# Fitting a minibinder to a methionine sulfoxide reductase

A tryptophan in a loop, with a methionine close by, is the landmark of this site on peptide-methionine (R)-S-oxide reductase from Dikarya. All structures and binding effects described here are computed, and none has been measured.

Target sequence: MGSTASSQQAAPESFPKGMSNSEWRTKLNPEQFRILREKGTEMAGTGKYNKHYPKDGVYTCAGCDSPLYKASTKFDSGCGWPAFFDAIPGAIDRHSDISWGMERIEITCKSCGGHLGHVFKGEGFNNPTNERHCVNSVSINFDKDDAKI

Starting binder, 69 residues: QFFFFNFKGLEGEERYKALLKMRELIKEFYKEAKKSNMSKKKKRRELSKLIMDFDNVQYLIDYYERENQ

A model of the two together, with the target as the first chain:
Amino acid sequence: MGSTASSQQAAPESFPKGMSNSEWRTKLNPEQFRILREKGTEMAGTGKYNKHYPKDGVYTCAGCDSPLYKASTKFDSGCGWPAFFDAIPGAIDRHSDISWGMERIEITCKSCGGHLGHVFKGEGFNNPTNERHCVNSVSINFDKDDAKI
Amino acid sequence: QFFFFNFKGLEGEERYKALLKMRELIKEFYKEAKKSNMSKKKKRRELSKLIMDFDNVQYLIDYYERENQ
Repeated sequence: MGSTASSQQAAPESFPKGMSNSEWRTKLNPEQFRILREKGTEMAGTGKYNKHYPKDGVYTCAGCDSPLYKASTKFDSGCGWPAFFDAIPGAIDRHSDISWGMERIEITCKSCGGHLGHVFKGEGFNNPTNERHCVNSVSINFDKDDAKI
Repeated sequence: QFFFFNFKGLEGEERYKALLKMRELIKEFYKEAKKSNMSKKKKRRELSKLIMDFDNVQYLIDYYERENQ
């Protein structure tokens, strides 16, 4: 039964702000849980930050409040989700994802492991990285105060 | 895109079955686009657009399944 116990546990100690899924269920509303913990995606065009372009500020993880993206990296990609061309250094992890036979690069909050969305490379956007971090609004909050770190 | 146009007027289980069919079509279109002779940049944009369509269809499938369990 050792392998079963190992495979069934969340690994909350793998993340500085990690929790078990039962703890996340008490902290997160059902839609936040579905997206941050179950890797769901919000419907395109429906997120509260989709058309949100503040001059300053920081988008933070909705699960653990860690800073993820500066407002200055947000851009209009035309695809119906919040898009950023670069993350705050050290804020996210990237994972190869071949689910459903589709090659994607998942991005997650490095502090809590929460699912943010996917990053797409080489699409020809005129930005410093040629990347589009396509992030669910439900996975983030916005803090106007960028007197940060 | 044109997938959402095709669902106009469908309801309930009929819409759900159409969504399941659409999900399979998107997966086939993805395979075809990946093998195509499009430029690298055009191919990347097309593949990401198909992923977007897949995610929207999957959201509706999941929503129906949650409401009808």

Binder helix 2 lies against that pair, target W100 and M102, and beside E103. Binder helix 3 runs from the target's G122–G124 loop, past F120, R104 and W81, to M43 and R34.

Each design edits the reference, the best binder so far, and is compared with it. Edited positions always belong to the binder. Because edits come in groups, explanations are inferences.

## Design 1: K34→M, R45→Y, I51→Y

What follows from a methionine in helix 2 and two tyrosines in helix 3?

Prediction: The modelled interaction gets far weaker, with no reliable pose. Methionine cannot keep K34's salt bridge to target E103, and tyrosine may crowd I51's place against target M102, R104 and F120.

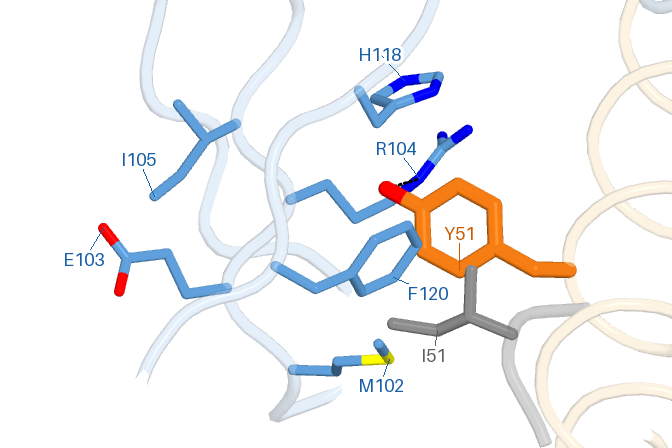
I51→Y near target M102, R104 and F120, with the old side chain gray, the new one orange and target residues blue. Each close-up shows one of several predicted models, with close polar atoms joined by dashes; the text follows the consensus of the predictions, so the two can differ.

## Design 2: R45→L, S48→P, M52→Y, F54→W

How does helix 3 respond to these edits?

Prediction: This design comes out far behind, and its placement is uncertain. Proline may distort the helix where S48 hydrogen-bonds to target E123, while tyrosine adds bulk where M52 meets target C79 and W81.

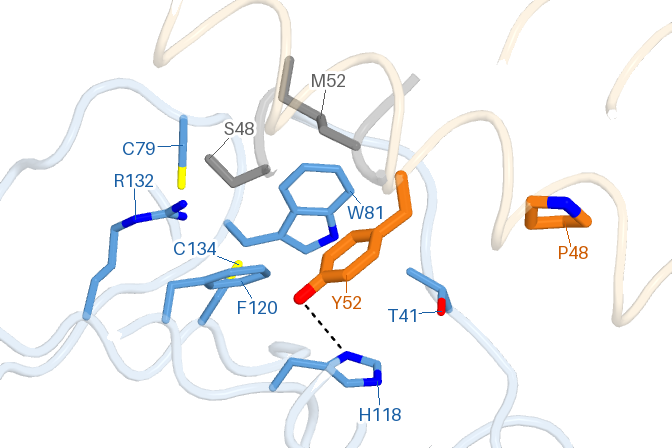
M52→Y and S48→P near target C79, W81 and F120.

## Design 3: K27→M, R44→I, M52→D

What happens when two positive charges leave and a negative one arrives?

Prediction: The modelled interaction gets stronger, making this the reference. D52 gives up methionine's contact with target C79 but keeps W81 and forms a salt bridge with R132. M27 packs against target W100, which lysine only grazed, and I44 adds target E123 to its G122 contact. Both charge pairing and nonpolar packing plausibly contribute.

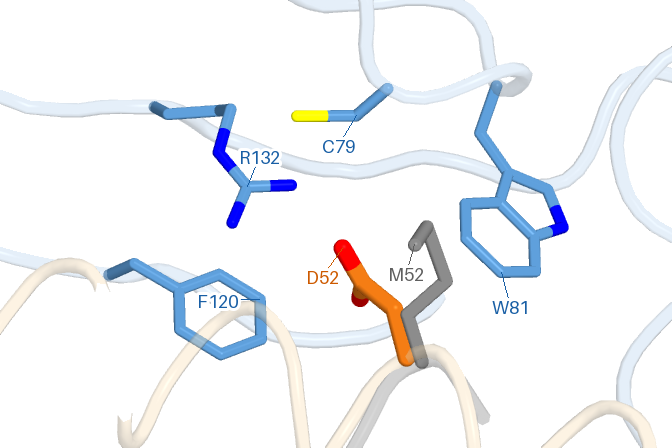
M52→D near target C79, W81 and R132.

## Design 4: K34→Y, Q58→L, R66→H

How do tyrosine, leucine and histidine fare here?

Prediction: They fall far behind, without a dependable pose. Histidine should ease the repulsion between R66 and target R34, but tyrosine removes the charge that pairs with target E103.

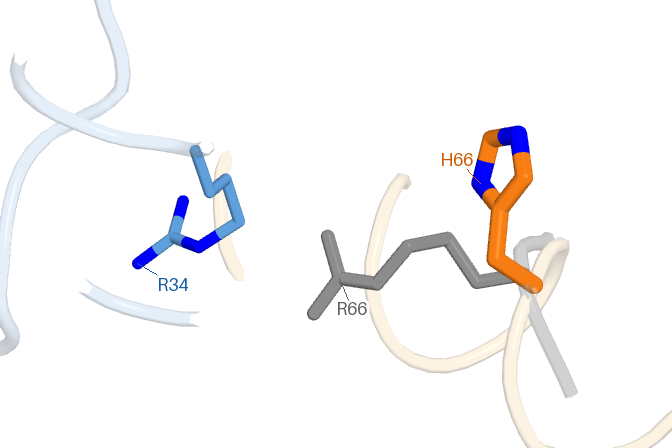
R66→H near target R34, overlaid on the reference pose.

## Design 5: R23→Y, M27→S, Y30→I

What comes of reshaping one face of helix 2?

Prediction: Modelled binding weakens sharply, and no pose is convincing. In the reference, R23 and M27 cover target W100, while Y30 rests on target M102 and hydrogen-bonds to E103's backbone. Serine offers little nonpolar surface, and isoleucine has no hydroxyl.

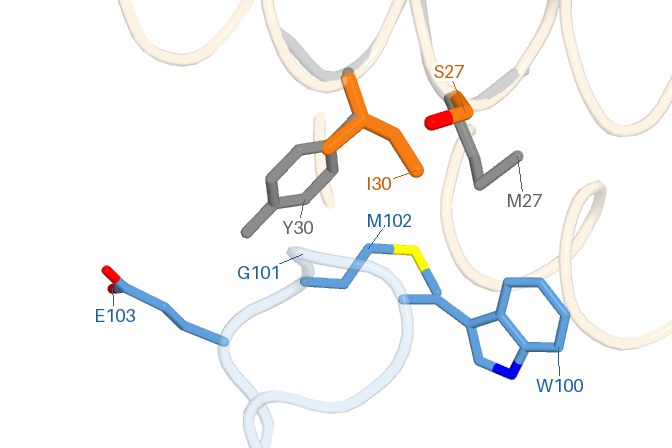
Y30→I and M27→S near target W100, M102 and E103, overlaid on the reference pose.

## Design 6: Y30→R, K41→R, R66→G

What is the effect of two new arginines and a glycine?

Prediction: The design lands far behind, with no trustworthy placement. K41 only brushes target E123 and G124, so losing Y30's ring against target M102 is a likelier cause. Glycine may also loosen helix 3.

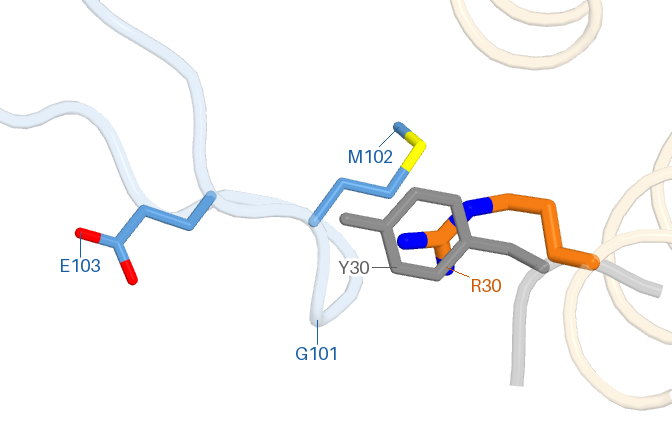
Y30→R near target M102 and E103.

## Design 7: F5→Q, R45→E, Y59→F, L60→I

How does a charge reversal fare alongside these other edits?

Prediction: The modelled interaction is much weaker and the pose unresolved. Glutamate replaces an arginine that hydrogen-bonds to the backbone of target E123, possibly bringing like charges together. Positions 59 and 60, beside target M43, change more mildly.

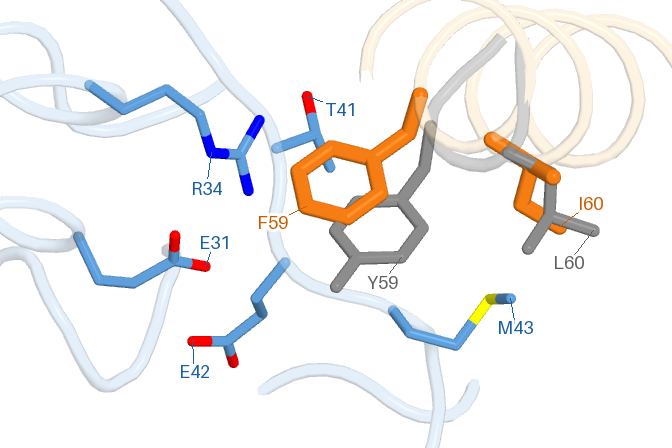
Y59→F and L60→I near target R34 and M43, overlaid on the reference pose.

## Design 8: R23→K, F54→Y, Q58→N

What do chemically similar replacements do?

Prediction: They come out behind, in a different pose. K23 and N58 no longer reach target W100, and Y54 keeps W100 but loses phenylalanine's contact with target M102. This patch seems sensitive to side-chain shape.

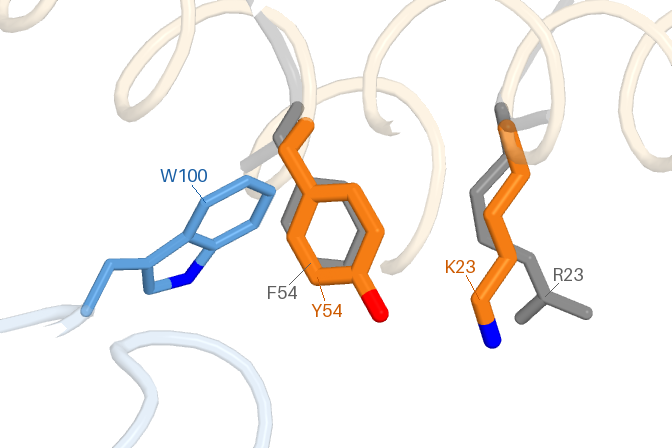
F54→Y and R23→K near target W100, with the old binder overlaid on the new pose.

## Design 9: D52→W, D53→E, N56→Y

What do larger side chains do midway along helix 3?

Prediction: The modelled interaction gets far weaker. W52 reaches target T41, E42 and M43 but forfeits the R132 salt bridge. Y56 loses asparagine's hydrogen bond to target A44. The binder shifts, and Y30 and K34 lose their bonds to target E103, suggesting that local bulk disturbs distant contacts.

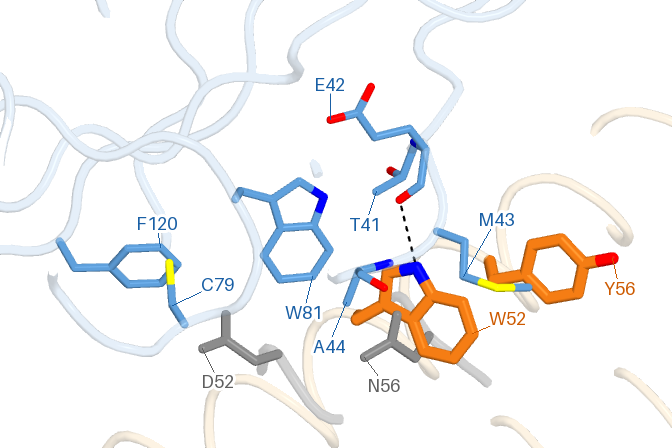
D52→W and N56→Y near target M43, A44 and W81.

## Design 10: I44→A, R45→K, F54→E, Y59→F

Where do these helix 3 edits leave the design?

Prediction: It finishes far behind, lacking a credible pose. Glutamate at 54 is the leading suspect, since it puts a charge where phenylalanine packs against target W100 and M102.

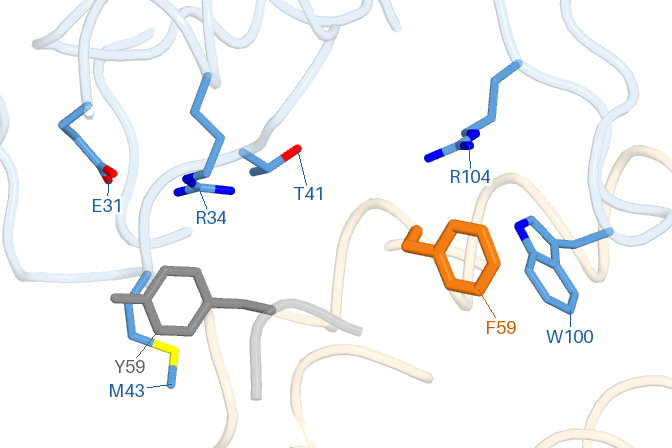
Y59→F near target R34 and M43, overlaid on the reference pose.

## Design 11: I26→L, I44→Q, S48→A

How does the binder take leucine, glutamine and alanine?

Prediction: It comes out ahead and becomes the reference. A48 gives up serine's hydrogen bond but still packs against target F120 and E123; alanine's small size and preference for helices may suit this spot. Q44 keeps only target G122, L26 grazes target M102, and binder K41 settles against target E123 and G124.

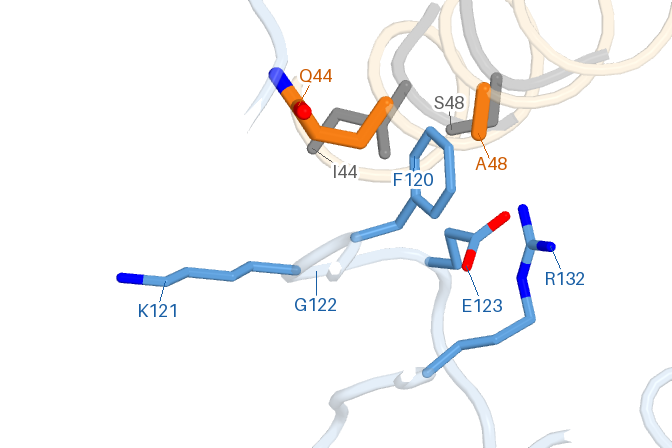
S48→A and I44→Q near target F120, G122 and E123.

## Design 12: K41→E, R45→K, Y59→H

What results from edits toward both ends of helix 3?

Prediction: Modelled binding is essentially unchanged, so the reference stays. E41 and K45 preserve the packing on target E123, despite the charge reversal at 41. H59 keeps target E42 and M43, trading R34 for a hydrogen bond to T41's backbone.

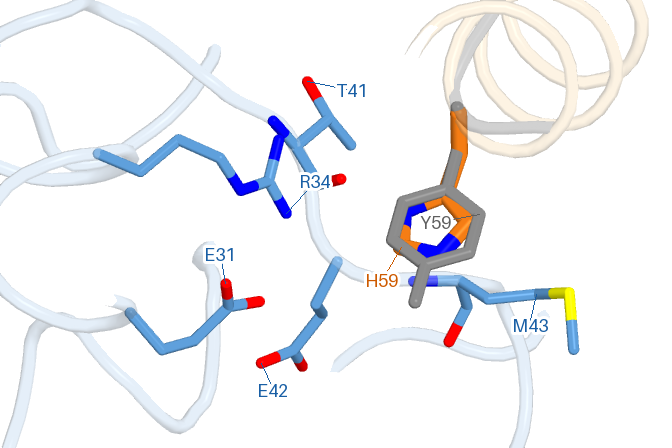
Y59→H near target R34, T41 and M43.

## Design 13: A48→M, N56→Y, R66→E

What do two larger residues and a charge reversal produce?

Prediction: The modelled interaction weakens greatly. M48 meets the same target residues as alanine, F120 and E123. Y56 exchanges target A44 and W81 for M43, and E66 ends the repulsion with target R34 without pairing with it. Bulk may be the problem, though the contacts do not settle it.

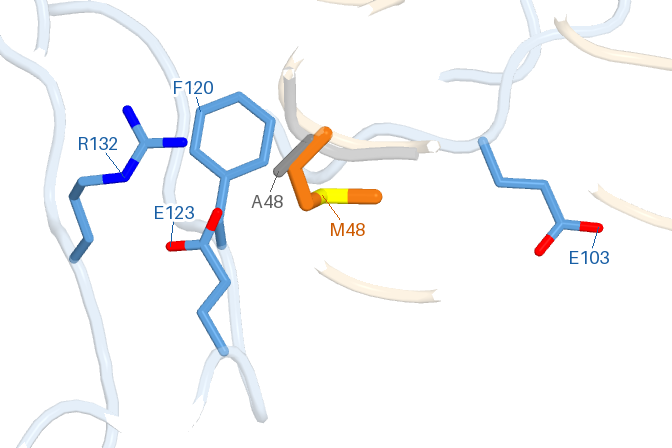
A48→M near target F120 and E123.

## Design 14: L26→Y, Y30→E, R45→Y

What happens with a glutamate at 30 and tyrosines elsewhere?

Prediction: The design trails by a wide margin. E30 still touches target M102 but loses the hydrogen bond to E103's backbone. Y45 scarcely reaches target E123, and binder K41 and I51 also lose packing, suggesting a looser fit along helix 3.

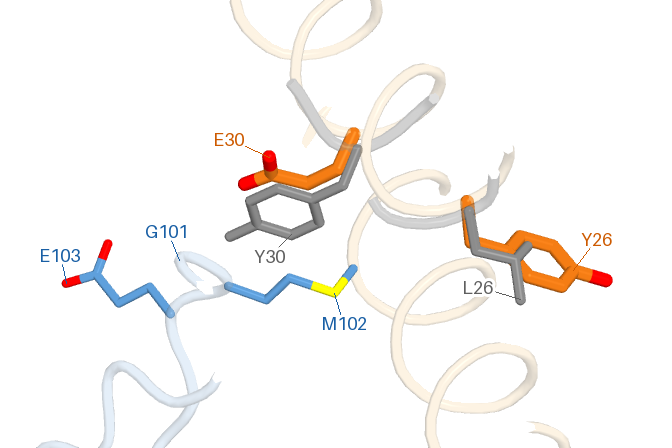
Y30→E and L26→Y near target M102 and E103.

## Design 15: R23→N, K34→M, A48→D

How does the interface respond to a more negative binder?

Prediction: Modelled binding gets much weaker, with no settled pose. Aspartate brings a charge beside target F120 and the acidic E123. The edits also shorten the side chain on target W100 and remove E103's salt-bridge partner.

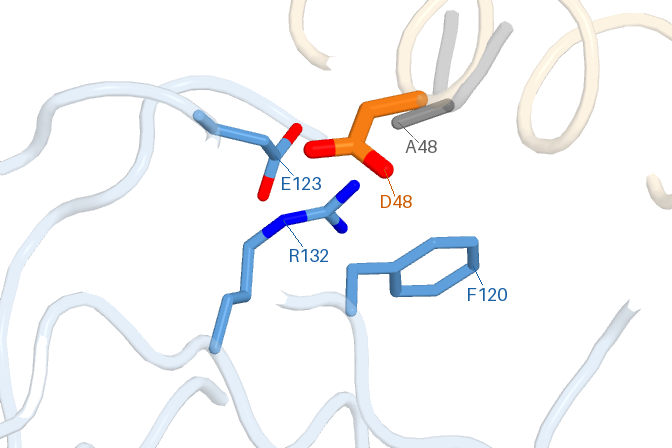
A48→D near target F120 and E123, overlaid on the reference pose.

## Design 16: R23→V, N56→L, Y59→S

How do valine, leucine and serine compare with the residues they replace?

Prediction: They come out far behind, and the pose is in doubt. Valine and serine may be too short to reach target W100 and M43, respectively. Leucine keeps asparagine's bulk without its hydrogen bond to target A44.

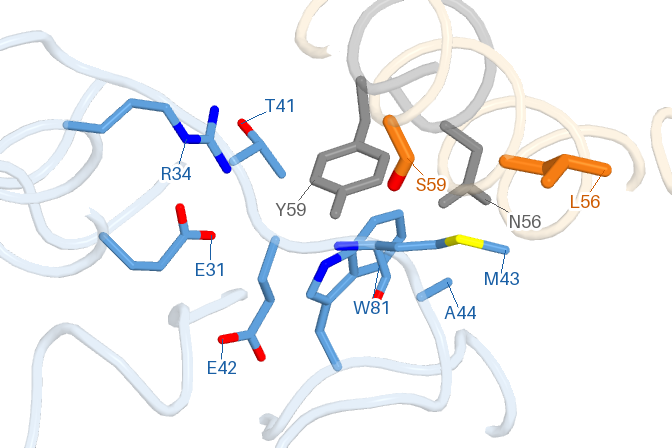
Y59→S and N56→L near target M43, A44 and W81, overlaid on the reference pose.

## Design 17: F2→K, M22→K, L47→K, N56→A

What comes of three lysines and an alanine?

Prediction: The modelled interaction strengthens, and this becomes the reference. A56 only brushes target A44 and W81, so asparagine's hydrogen bond appears dispensable. K47 grazes target E103, K2 and K22 make no lasting contact, and binder M27 gains target M102. These small changes do not fully explain the gain.

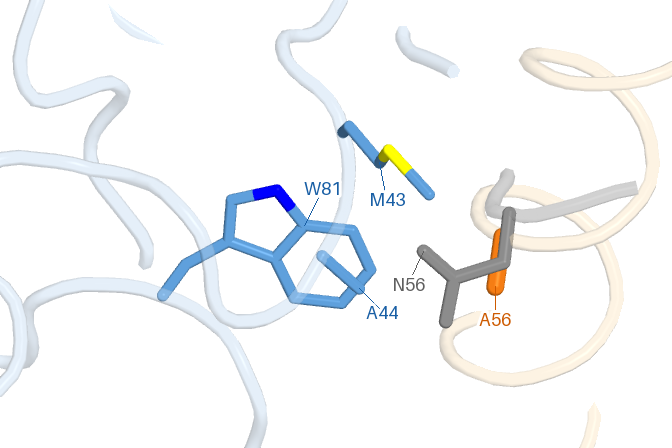
N56→A near target A44 and W81.

## Design 18: K8→P, K49→S, Q58→N

What follows from a loop proline and two shorter side chains?

Prediction: The design draws about level, and the reference stays. Positions 8 and 49 remain clear of the target, while N58 grazes target W100 as glutamine does.

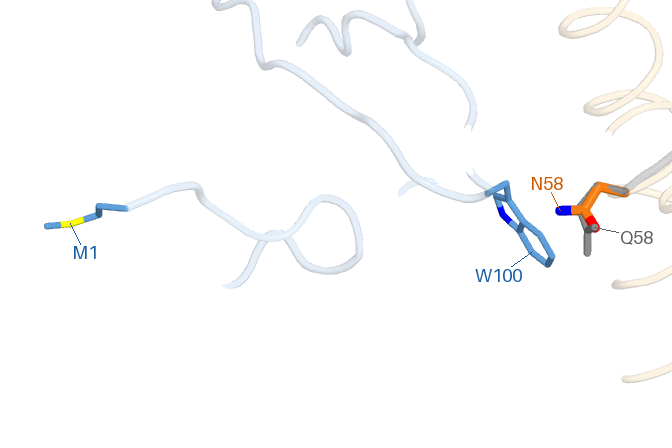
Q58→N near target W100.

## Design 19: M27→Y, K34→N, L60→R

How do tyrosine, asparagine and arginine perform here?

Prediction: The modelled interaction gets weaker. Y27 keeps target M102 but loses W100, N34 drops the salt bridge to target E103, and binder I51 parts from M102. R60 brushes target M43 as leucine does, so the helix 2 edits are the likelier cause.

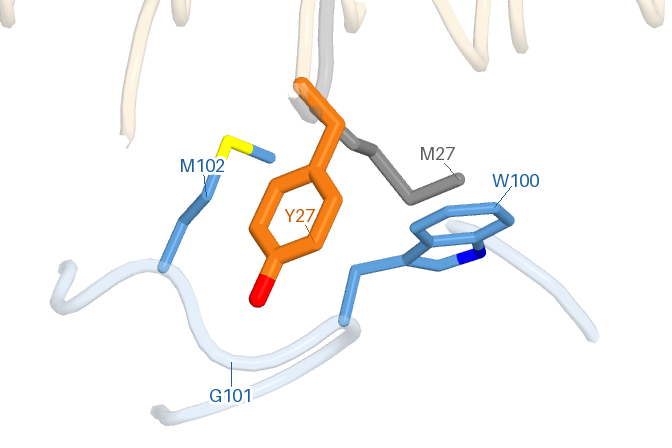
M27→Y near target W100 and M102.

## The resulting binder

Design 17 is the best overall, carrying forward the edits of designs 3 and 11. It comes out far ahead of the start in the prediction, with a confidently modelled interface.

Final sequence: QKFFFNFKGLEGEERYKALLKKRELLMEFYKEAKKSNMSKKKKQREKAKLIDDFDAVQYLIDYYERENQ

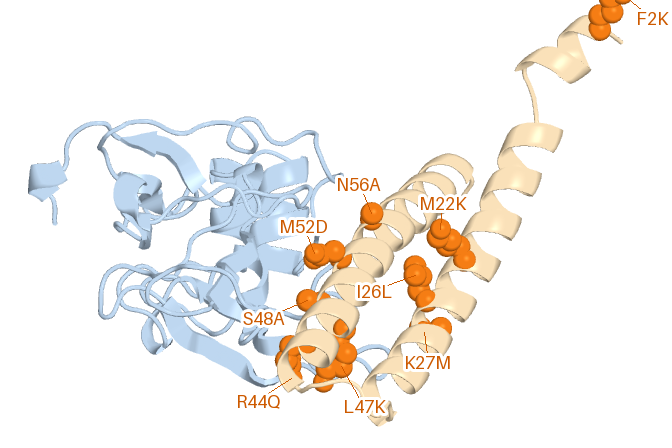
The final complex, with the target pale blue, the binder pale orange and side chains that differ from the start as orange spheres.

## What this target wants

The predictions favor covering target W100 and M102 with long or aromatic side chains: binder R23, M27, Y30 and F54, with I51 spanning target M102, R104 and F120. Around this patch they favor complementary charges, pairing binder K34 with target E103, D52 with R132, and D55 with R104, although D55 is never varied.

Small side chains appear to suit binder position 48, facing target F120 and E123, and position 56, near target A44 and W81. Toward the edges there is more freedom: E41, K45 and H59 are tolerated together.

The predictions disfavor designs that replace Y30, remove K34's charge, put a charge at 48 or 54, or introduce large rings at 52 or 56. Each of these lessons rests on grouped edits, so the patterns that recur deserve the most weight.